Researcher: The target is a TlpA family protein disulfide reductase from a Gemmatimonadota bacterium: MAAVLALATAPLAGQQVGSTATPITVTDLNGAEVRLDARAAGKPMLLEFWATWCEVCEALMPTVRAAHARFGQQVDFVGINVTVNESKARVARWVEREKPPYRVMYDARGVAVRAFEAPATSYVVIIDAAGVIRYTGIGEDQDLQAQLSKVVAR

The starting binder is a nanobody: QVQLVESGGGLVQAGGSLRLSCAASGRTDSIWFTGWFRQAPGKERDIVAAIWSRGGIPYYADSVKGRFTISRDNAKNTVYLQMNSLKPEDTAVYYCNAAAFDSTTGTTVDSWGQGTQVTVSS

The two are predicted to dock like this:
């Protein structure tokens, strides 16, 4: 009995599913402050941590676009640029060219990376309308539509 | 605030190996990202590999997966890039980068080494 109690203690990377996502304030490409708070908005949120140099992020993009096509009216899609080897000008040119489906944050202060303990680019966090983390994942092979189906209200 | 000293570059024949080192000093406790980037002649600087200080999975560019390994020695504040099965297309200046939170300015600050040349002859 005691051995079972000792085994389920520490997260290995990122924020744990089931924990409350702390609301944060980040900045967009224009320097405007943006509050990210799914509970206050009453709306689920998908965060992706990305960079223009991230090939895995490029490979995931078709999946993000498909998820946004289906859920974009019900879920706030937010792309958090990690601001390593980036500039606002480079990111702006990338956005103009690639036209990502999510709102782009240029998190120069690293607020989101620290708050979510993002363990890699391509890290996706899905937060329900109550502010609870329901999914985290990394890589190009994430089934975001299945995960978002679980958090949208009927 | 963070200083980076790179070493290990040089000339090597295709199929050979090199190990790059990036020693960090200064306010190293706030580093959350360390990476290797490279710039080939006429190209933009591209990521090669990266490691996150808070237990993340190492990142590798597709072109180096299975050939390069990034690792960290926390006691020495040093990040290594082991480069095996080198190809002529790996020829570039390799830069070490660290991203750290600077509490004085309240921002994330990138630090860069001066770069080390890797030349792979065919």
């Amino acid at each position: 009995m005691a051995a079972v109690l000792a085994l389920a203690t520490a997260p290995l990377a990122g924020q744990q599913v089931g924990s409350t996502a702390t609301p944060i304030t980040v900045t967009d490409l224009n320097g405007a402050e943006v509050r990210l708070d799914a509970r206050a908005a009453g709306k689920p949120m998908l965060l992706e941590f990305w960079a223009t140099w991230c090939e895995v992020c490029e490979a995931l993009m078709p999946t993000v676009r498909a998820a946004h096509a289906r859920f974009g009216q019900q879920v706030d899609f937010v792309g958090i640029n990690v601001t390593v080897n980036e500039s606002k000008a480079r990111v702006a040119r990338w956005v103009e060219r690639e036209k990502p489906p999510y709102r782009v944050m240029y998190d120069a202060r690293g607020v989101a990376v620290r708050a979510f303990e993002a363990p890699a680019t391509s890290y996706v966090v899905i937060i329900d309308a109550a502010g609870v983390i329901r999914y985290t994942g990394i890589g190009e092979d994430q089934d975001l539509q299945a995960q978002l189906s679980k958090v949208v209200a009927r | 605030q963070v200083q980076l000293v790179e070493s290990g570059g040089g000339l090597v024949q295709a199929g050979g190996s090199l190990r790059l080192s990036c020693a960090a000093s200064g306010r190293t406790d706030s580093i959350w990202f360390t990476g290797w980037f490279r710039q080939a002649p006429g190209k933009e600087r591209d990521i090669v590999a990266a490691i996150w200080s808070r237990g993340g999975i190492p990142y590798y560019a597709d072109s180096v997966k299975g050939r390069f390994t990034i690792s960290r020695d926390n006691a020495k504040n040093t990040v290594y890039l082991q480069m095996n099965s080198l190809k002529p297309e790996d020829t570039a200046v390799y830069y070490c980068n660290a991203a750290a939170f600077d509490s004085t300015t309240g921002t994330t600050v990138d630090s860069w080494g001066q770069g080390t040349q890797v030349t792979v002859s065919s």

Numbering runs sequentially along each chain, with no antibody scheme. Where does the nanobody sit?

Modeller: All the structures and binding effects here are computed, and none is measured. The nanobody covers target loops around Trp53, Val84 and Asn85, and Pro119 to Thr121. Its CDR1 meets Val84, CDR2 lies along Pro119 to Thr121, and CDR3 reaches Asn85 and the stretch from Ala108 to Arg114. Framework residues also touch Trp53, Glu55 and Asn85. This design is our first reference.

Researcher: What does T108Y in CDR3 do?

Modeller: It is predicted to diminish binding. The binder's Thr108 hydrogen-bonds to the backbone of target Ala108 and Gly110. With tyrosine, no reliable bound arrangement emerges. Such a close approach to the backbone probably leaves little room for a ring.

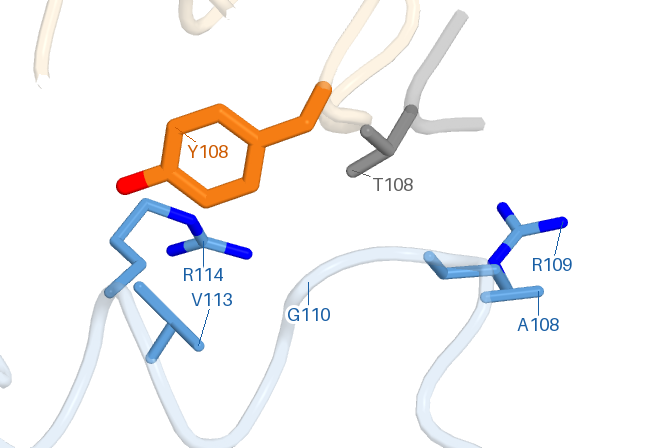
T108Y beside target Ala108, Arg109 and Gly110, with the old side chain gray, the new one orange and target residues blue. These views use one predicted model apiece and draw its polar contacts as dashes; only those that persist from model to model count as bonds in the text.

Researcher: And F101Y, in the same loop?

Modeller: Predicted binding is essentially unchanged, so the reference stays. Tyrosine rests against target Arg114 as phenylalanine does, although binder Gly106 loses its backbone hydrogen bond to target Arg109. The ring appears to do the work, with no benefit from the hydroxyl.

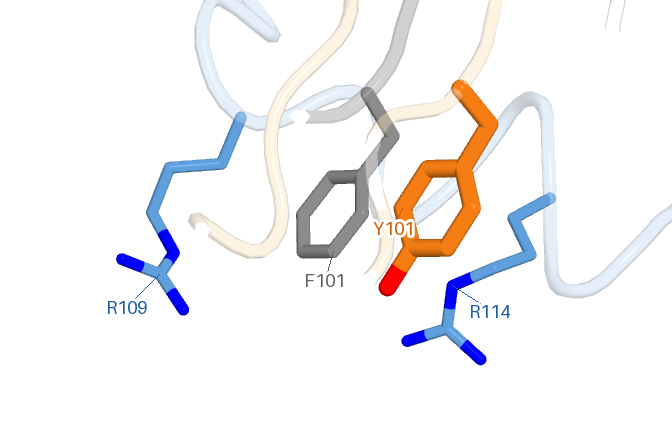
F101Y with target Arg109 and Arg114.

Researcher: What about T108R?

Modeller: This change is predicted to diminish binding, and the complex is too uncertain to assign new contacts. A long, charged side chain fails to replace threonine's backbone bonds just as an aromatic one does, which suggests that this position needs something small.

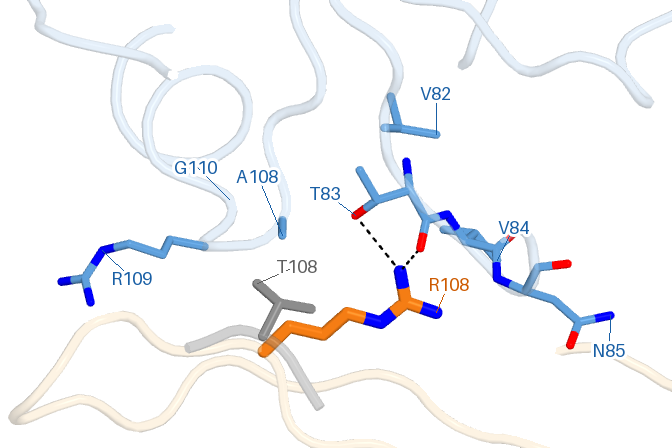
T108R with target Ala108 to Gly110 and Val82 to Asn85.

Researcher: How does D110V in CDR3 fare?

Modeller: Valine is predicted to diminish binding. The binder's Asp110 accepts a hydrogen bond from the backbone of target Asn85, something a hydrocarbon side chain cannot do. That loss may be why the variant has no dependable placement.

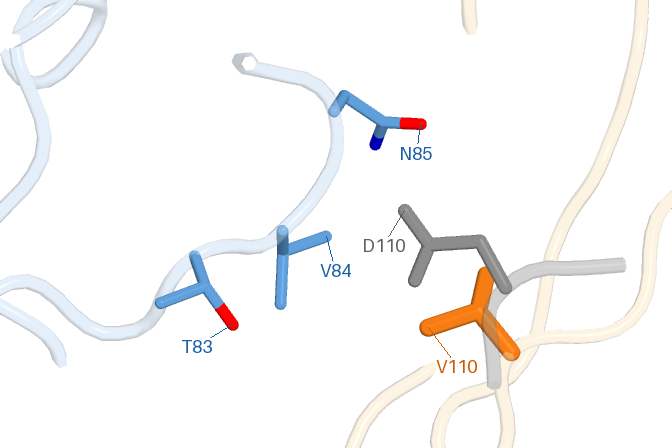
D110V near target Thr83, Val84 and Asn85.

Researcher: Suppose G106L and D110K are made together.

Modeller: The pair is predicted to diminish binding, and we keep the starting design. In the reference, binder Gly106 bonds through its backbone to target Arg109, and Asp110 bonds to Asn85. The variant's position on the target is uncertain, and the two effects cannot be separated here.

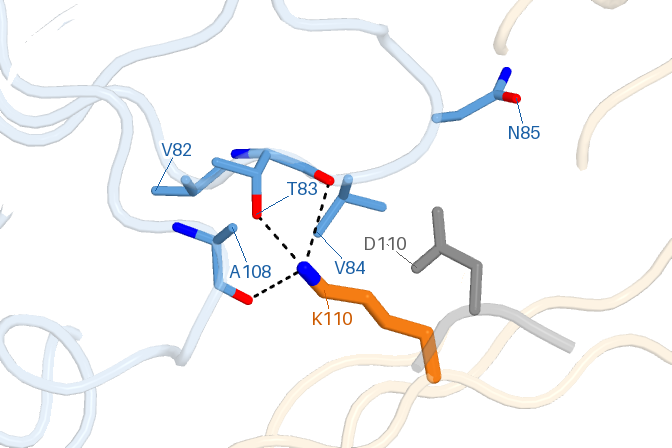
D110K with target Val82 to Asn85 and Ala108.

Researcher: What about A99Y with G106E, both in CDR3?

Modeller: Together they are predicted to boost binding greatly, and this becomes the reference. Binder Ala99 only grazes target Val84, whereas tyrosine lies against it and hydrogen-bonds to the Asn85 backbone. Glu106 keeps the backbone bond to target Arg109 and brings a complementary charge nearby.

Elsewhere, binder Phe37 reaches Val84, Trp52 reaches Ala118, and Glu44 forms a salt bridge with target Arg90. Binder Thr108 loses its backbone bond to Ala108, and Asp110 its bond to Asn85. Filling space beside Val84 is a plausible benefit, but neither change can take the credit alone.

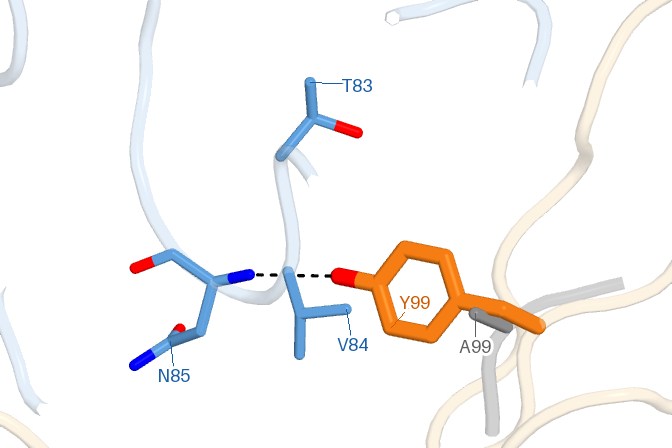
A99Y with target Thr83, Val84 and Asn85.

Researcher: On that reference, what does W52F in CDR2 do?

Modeller: It is predicted to boost binding and is carried forward. Both rings cover target Pro119, Ala120 and Thr121, but phenylalanine trades the contact with Ala118 for one with Val113. The smaller ring may fit this largely nonpolar patch more snugly.

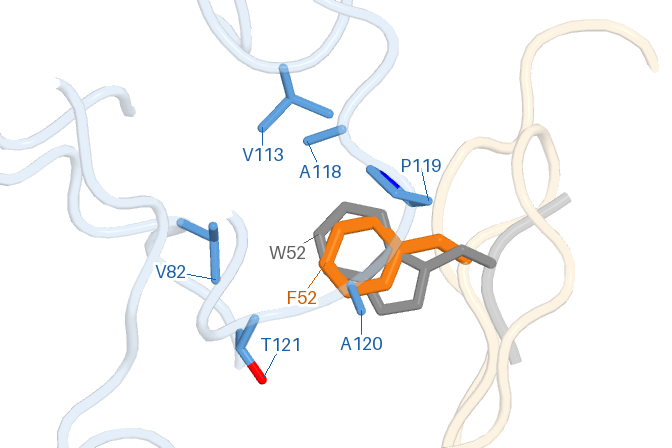
W52F with target Val113 and Ala118 to Thr121.

Researcher: And R54N in CDR2 combined with F101K?

Modeller: That variant is predicted to diminish binding sharply. Binder Arg54 forms a salt bridge with target Glu117; asparagine instead touches Ala13 and bonds to the backbone of Glu117 and Ala118. Lys101 still touches target Arg114, but replaces a ring with a like charge. Binder Arg45 also loses a hydrogen bond to Asn85. Either change could be costly.

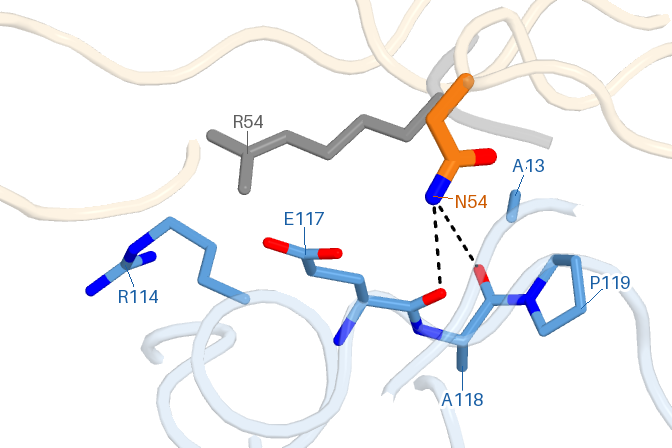
R54N with target Ala13, Glu117 and Ala118.

Researcher: What happens with P58L in CDR2?

Modeller: It too is predicted to diminish binding steeply, leaving no well-defined complex. Binder Pro58 has no consistent contact with the target, so contacts do not explain this. Proline restricts the backbone and may hold the neighbouring residues in place.

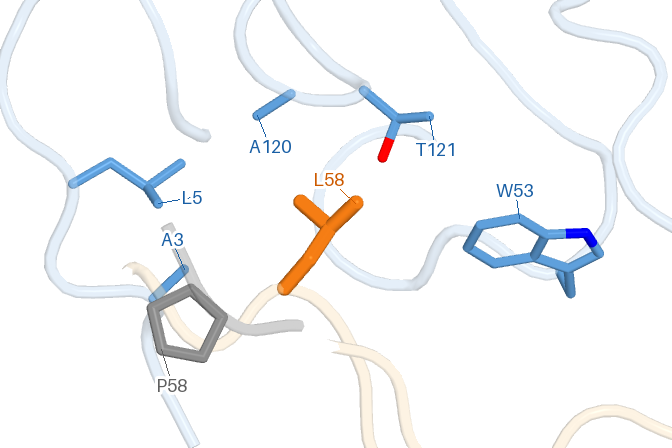
P58L with target Trp53, Ala120 and Thr121.

Researcher: What about F101R by itself?

Modeller: Arginine is predicted to diminish binding. It still lies against target Arg114, but now two positive groups sit close together. Repulsion may contribute, as may losing the aromatic face that phenylalanine and tyrosine both offer.

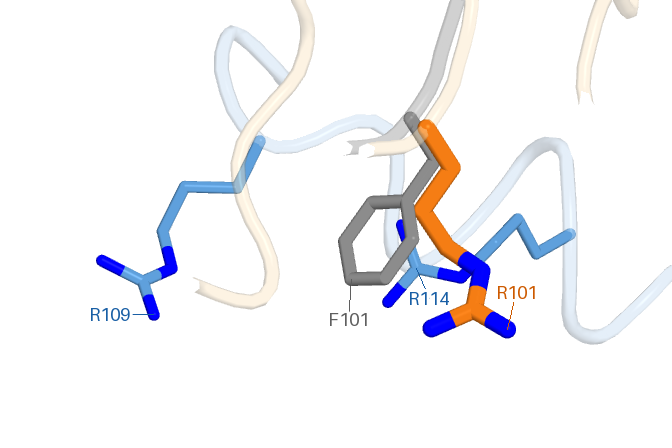
F101R with target Arg109 and Arg114.

Researcher: How does W32G in CDR1 compare?

Modeller: The change is predicted to diminish binding severely. Binder Trp32 spans target Val84 and Val113, and without it the nanobody finds no convincing placement. Glycine probably leaves a hydrophobic gap and may also loosen the loop.

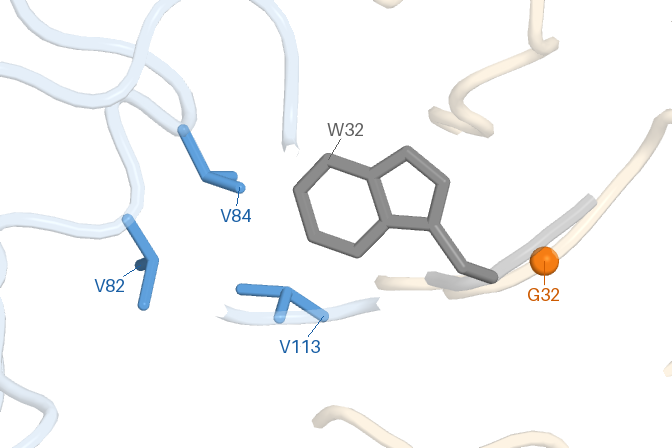
W32G, with the variant superimposed on the reference pose, beside target Val82, Val84 and Val113.

Researcher: And I57P in CDR2?

Modeller: Proline here is predicted to diminish binding. Binder Ile57 rests on target Pro119 and Ala120, while proline touches Ile138 instead. Binder Trp32 gains contacts with Val82 and the Ala118 backbone, and Arg54 with Pro119. However, Phe52 leaves Thr121, and Arg45 and Tyr99 lose their bonds to Asn85. The interface seems to shift at a net cost.

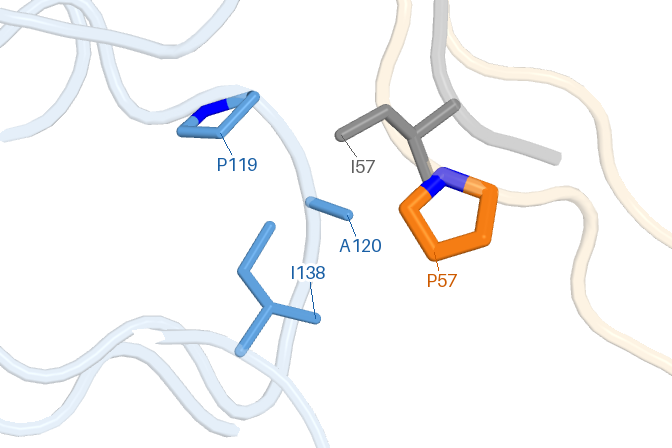
I57P with target Pro119, Ala120 and Ile138.

Researcher: What does N97L, at the base of CDR3, do?

Modeller: It is predicted to boost binding, giving a new reference. Asparagine only brushes target Val84, and leucine only brushes Val84 and Asn85, so direct contact explains little. Binder Trp32 now lies against Val82 and Ala118 and bonds to the Ala118 backbone. Meanwhile, binder Arg45 and Tyr99 lose hydrogen bonds to Asn85, and Thr108 loses one to Arg109. Leucine may act indirectly by changing how the loops sit.

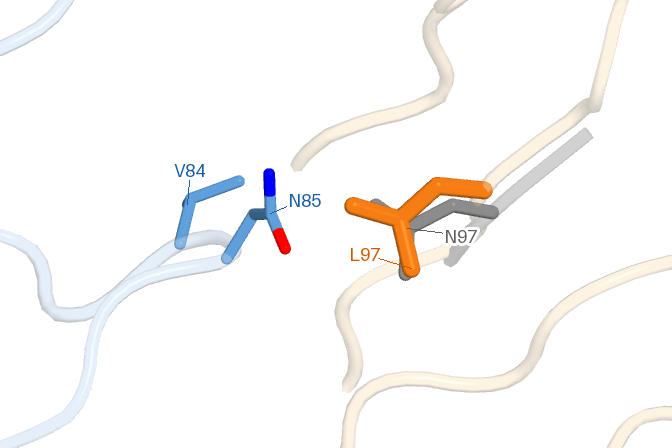
N97L with target Val84 and Asn85.

Researcher: What about D110K alone on this reference?

Modeller: It is predicted to diminish binding substantially. In this reference, binder Asp110 again bonds to the backbone of target Asn85, while lysine makes no lasting contact. Binder Trp32 also loses its hold on Val82 and Ala118. As with valine, a short hydrogen-bond acceptor seems to be what is missing.

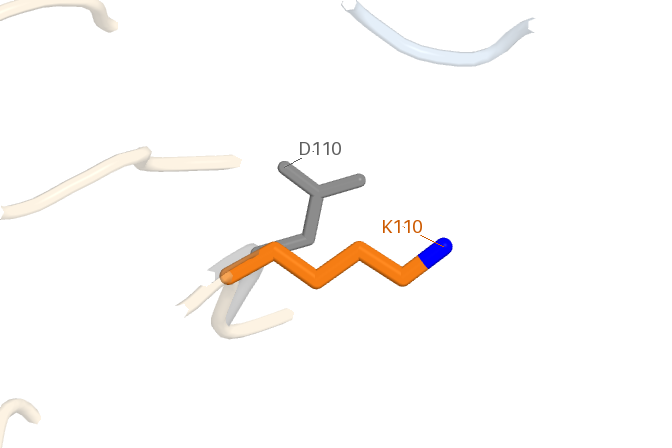
D110K, with the old binder superimposed on the new pose and no target residue near enough to draw.

Researcher: And F101E?

Modeller: Glutamate is predicted to diminish binding greatly, despite forming a salt bridge with target Arg114. Binder Phe101 now covers Gly110, Val113 and Arg114, and glutamate keeps only the last. Binder Tyr99 and Thr108 regain bonds to Asn85 and Arg109, but Trp32 loses Val82 and Ala118. Since both charges fare poorly here, the ring's broad contact probably matters more than charge pairing.

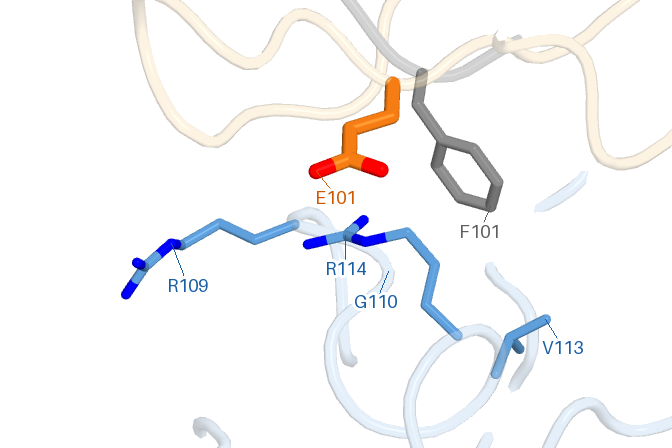
F101E with target Gly110, Val113 and Arg114.

Researcher: How do F52Q and D110L fare together?

Modeller: They are predicted to diminish binding by a wide margin, and no trustworthy pose remains. The variant removes both the ring against target Pro119 to Thr121 and the acceptor for the Asn85 backbone. Their separate costs are unknown.

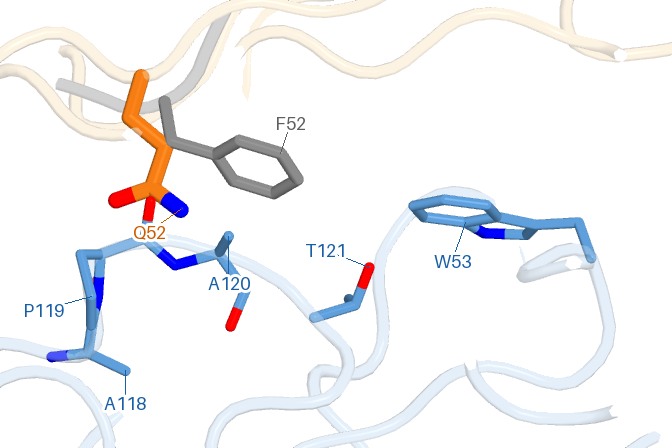
F52Q, with the variant superimposed on the reference pose, beside target Trp53 and Ala118 to Thr121.

Researcher: Which design comes out best overall?

Modeller: The one carrying W52F, N97L, A99Y and G106E: QVQLVESGGGLVQAGGSLRLSCAASGRTDSIWFTGWFRQAPGKERDIVAAIFSRGGIPYYADSVKGRFTISRDNAKNTVYLQMNSLKPEDTAVYYCLAYAFDSTTETTVDSWGQGTQVTVSS

It is predicted to bind far better than the start, with a confidently modelled interface. Here binder Tyr99 lies against target Thr83 and Val84 and hydrogen-bonds to Thr83 and the Val82 backbone. Binder Glu106 forms a salt bridge with target Arg109.

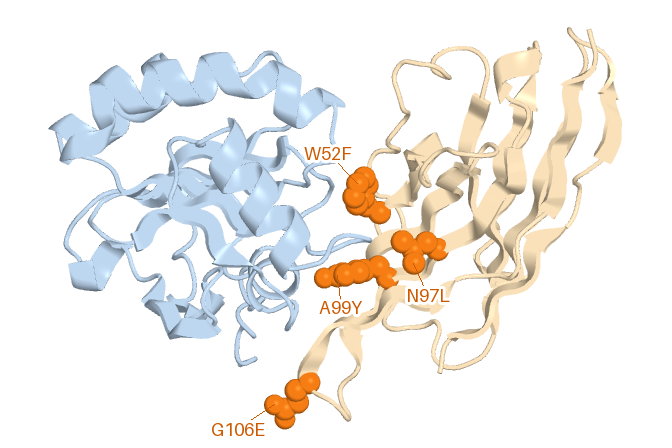
The whole final complex, with the target pale blue, the binder pale orange and side chains that differ from the start as orange spheres.

Researcher: So what does this target want from a binder?

Modeller: The predictions favor aromatic side chains on its nonpolar patches: binder Trp32 between Val84 and Val113, Phe52 along Pro119 to Thr121, and a ring at 101 against Arg114. They favor Tyr99 and Glu106 as a pair, with leucine at 97. They also favor keeping small, polar Thr108 by the target's Ala108 backbone and Asp110 by Asn85, along with Ile57 and Pro58 in CDR2.

They disfavor bulk at binder position 108, either charge at 101, hydrophobic or positive side chains at 110, and stripping the ring from 32. A new salt bridge is not predicted to make up for lost aromatic packing.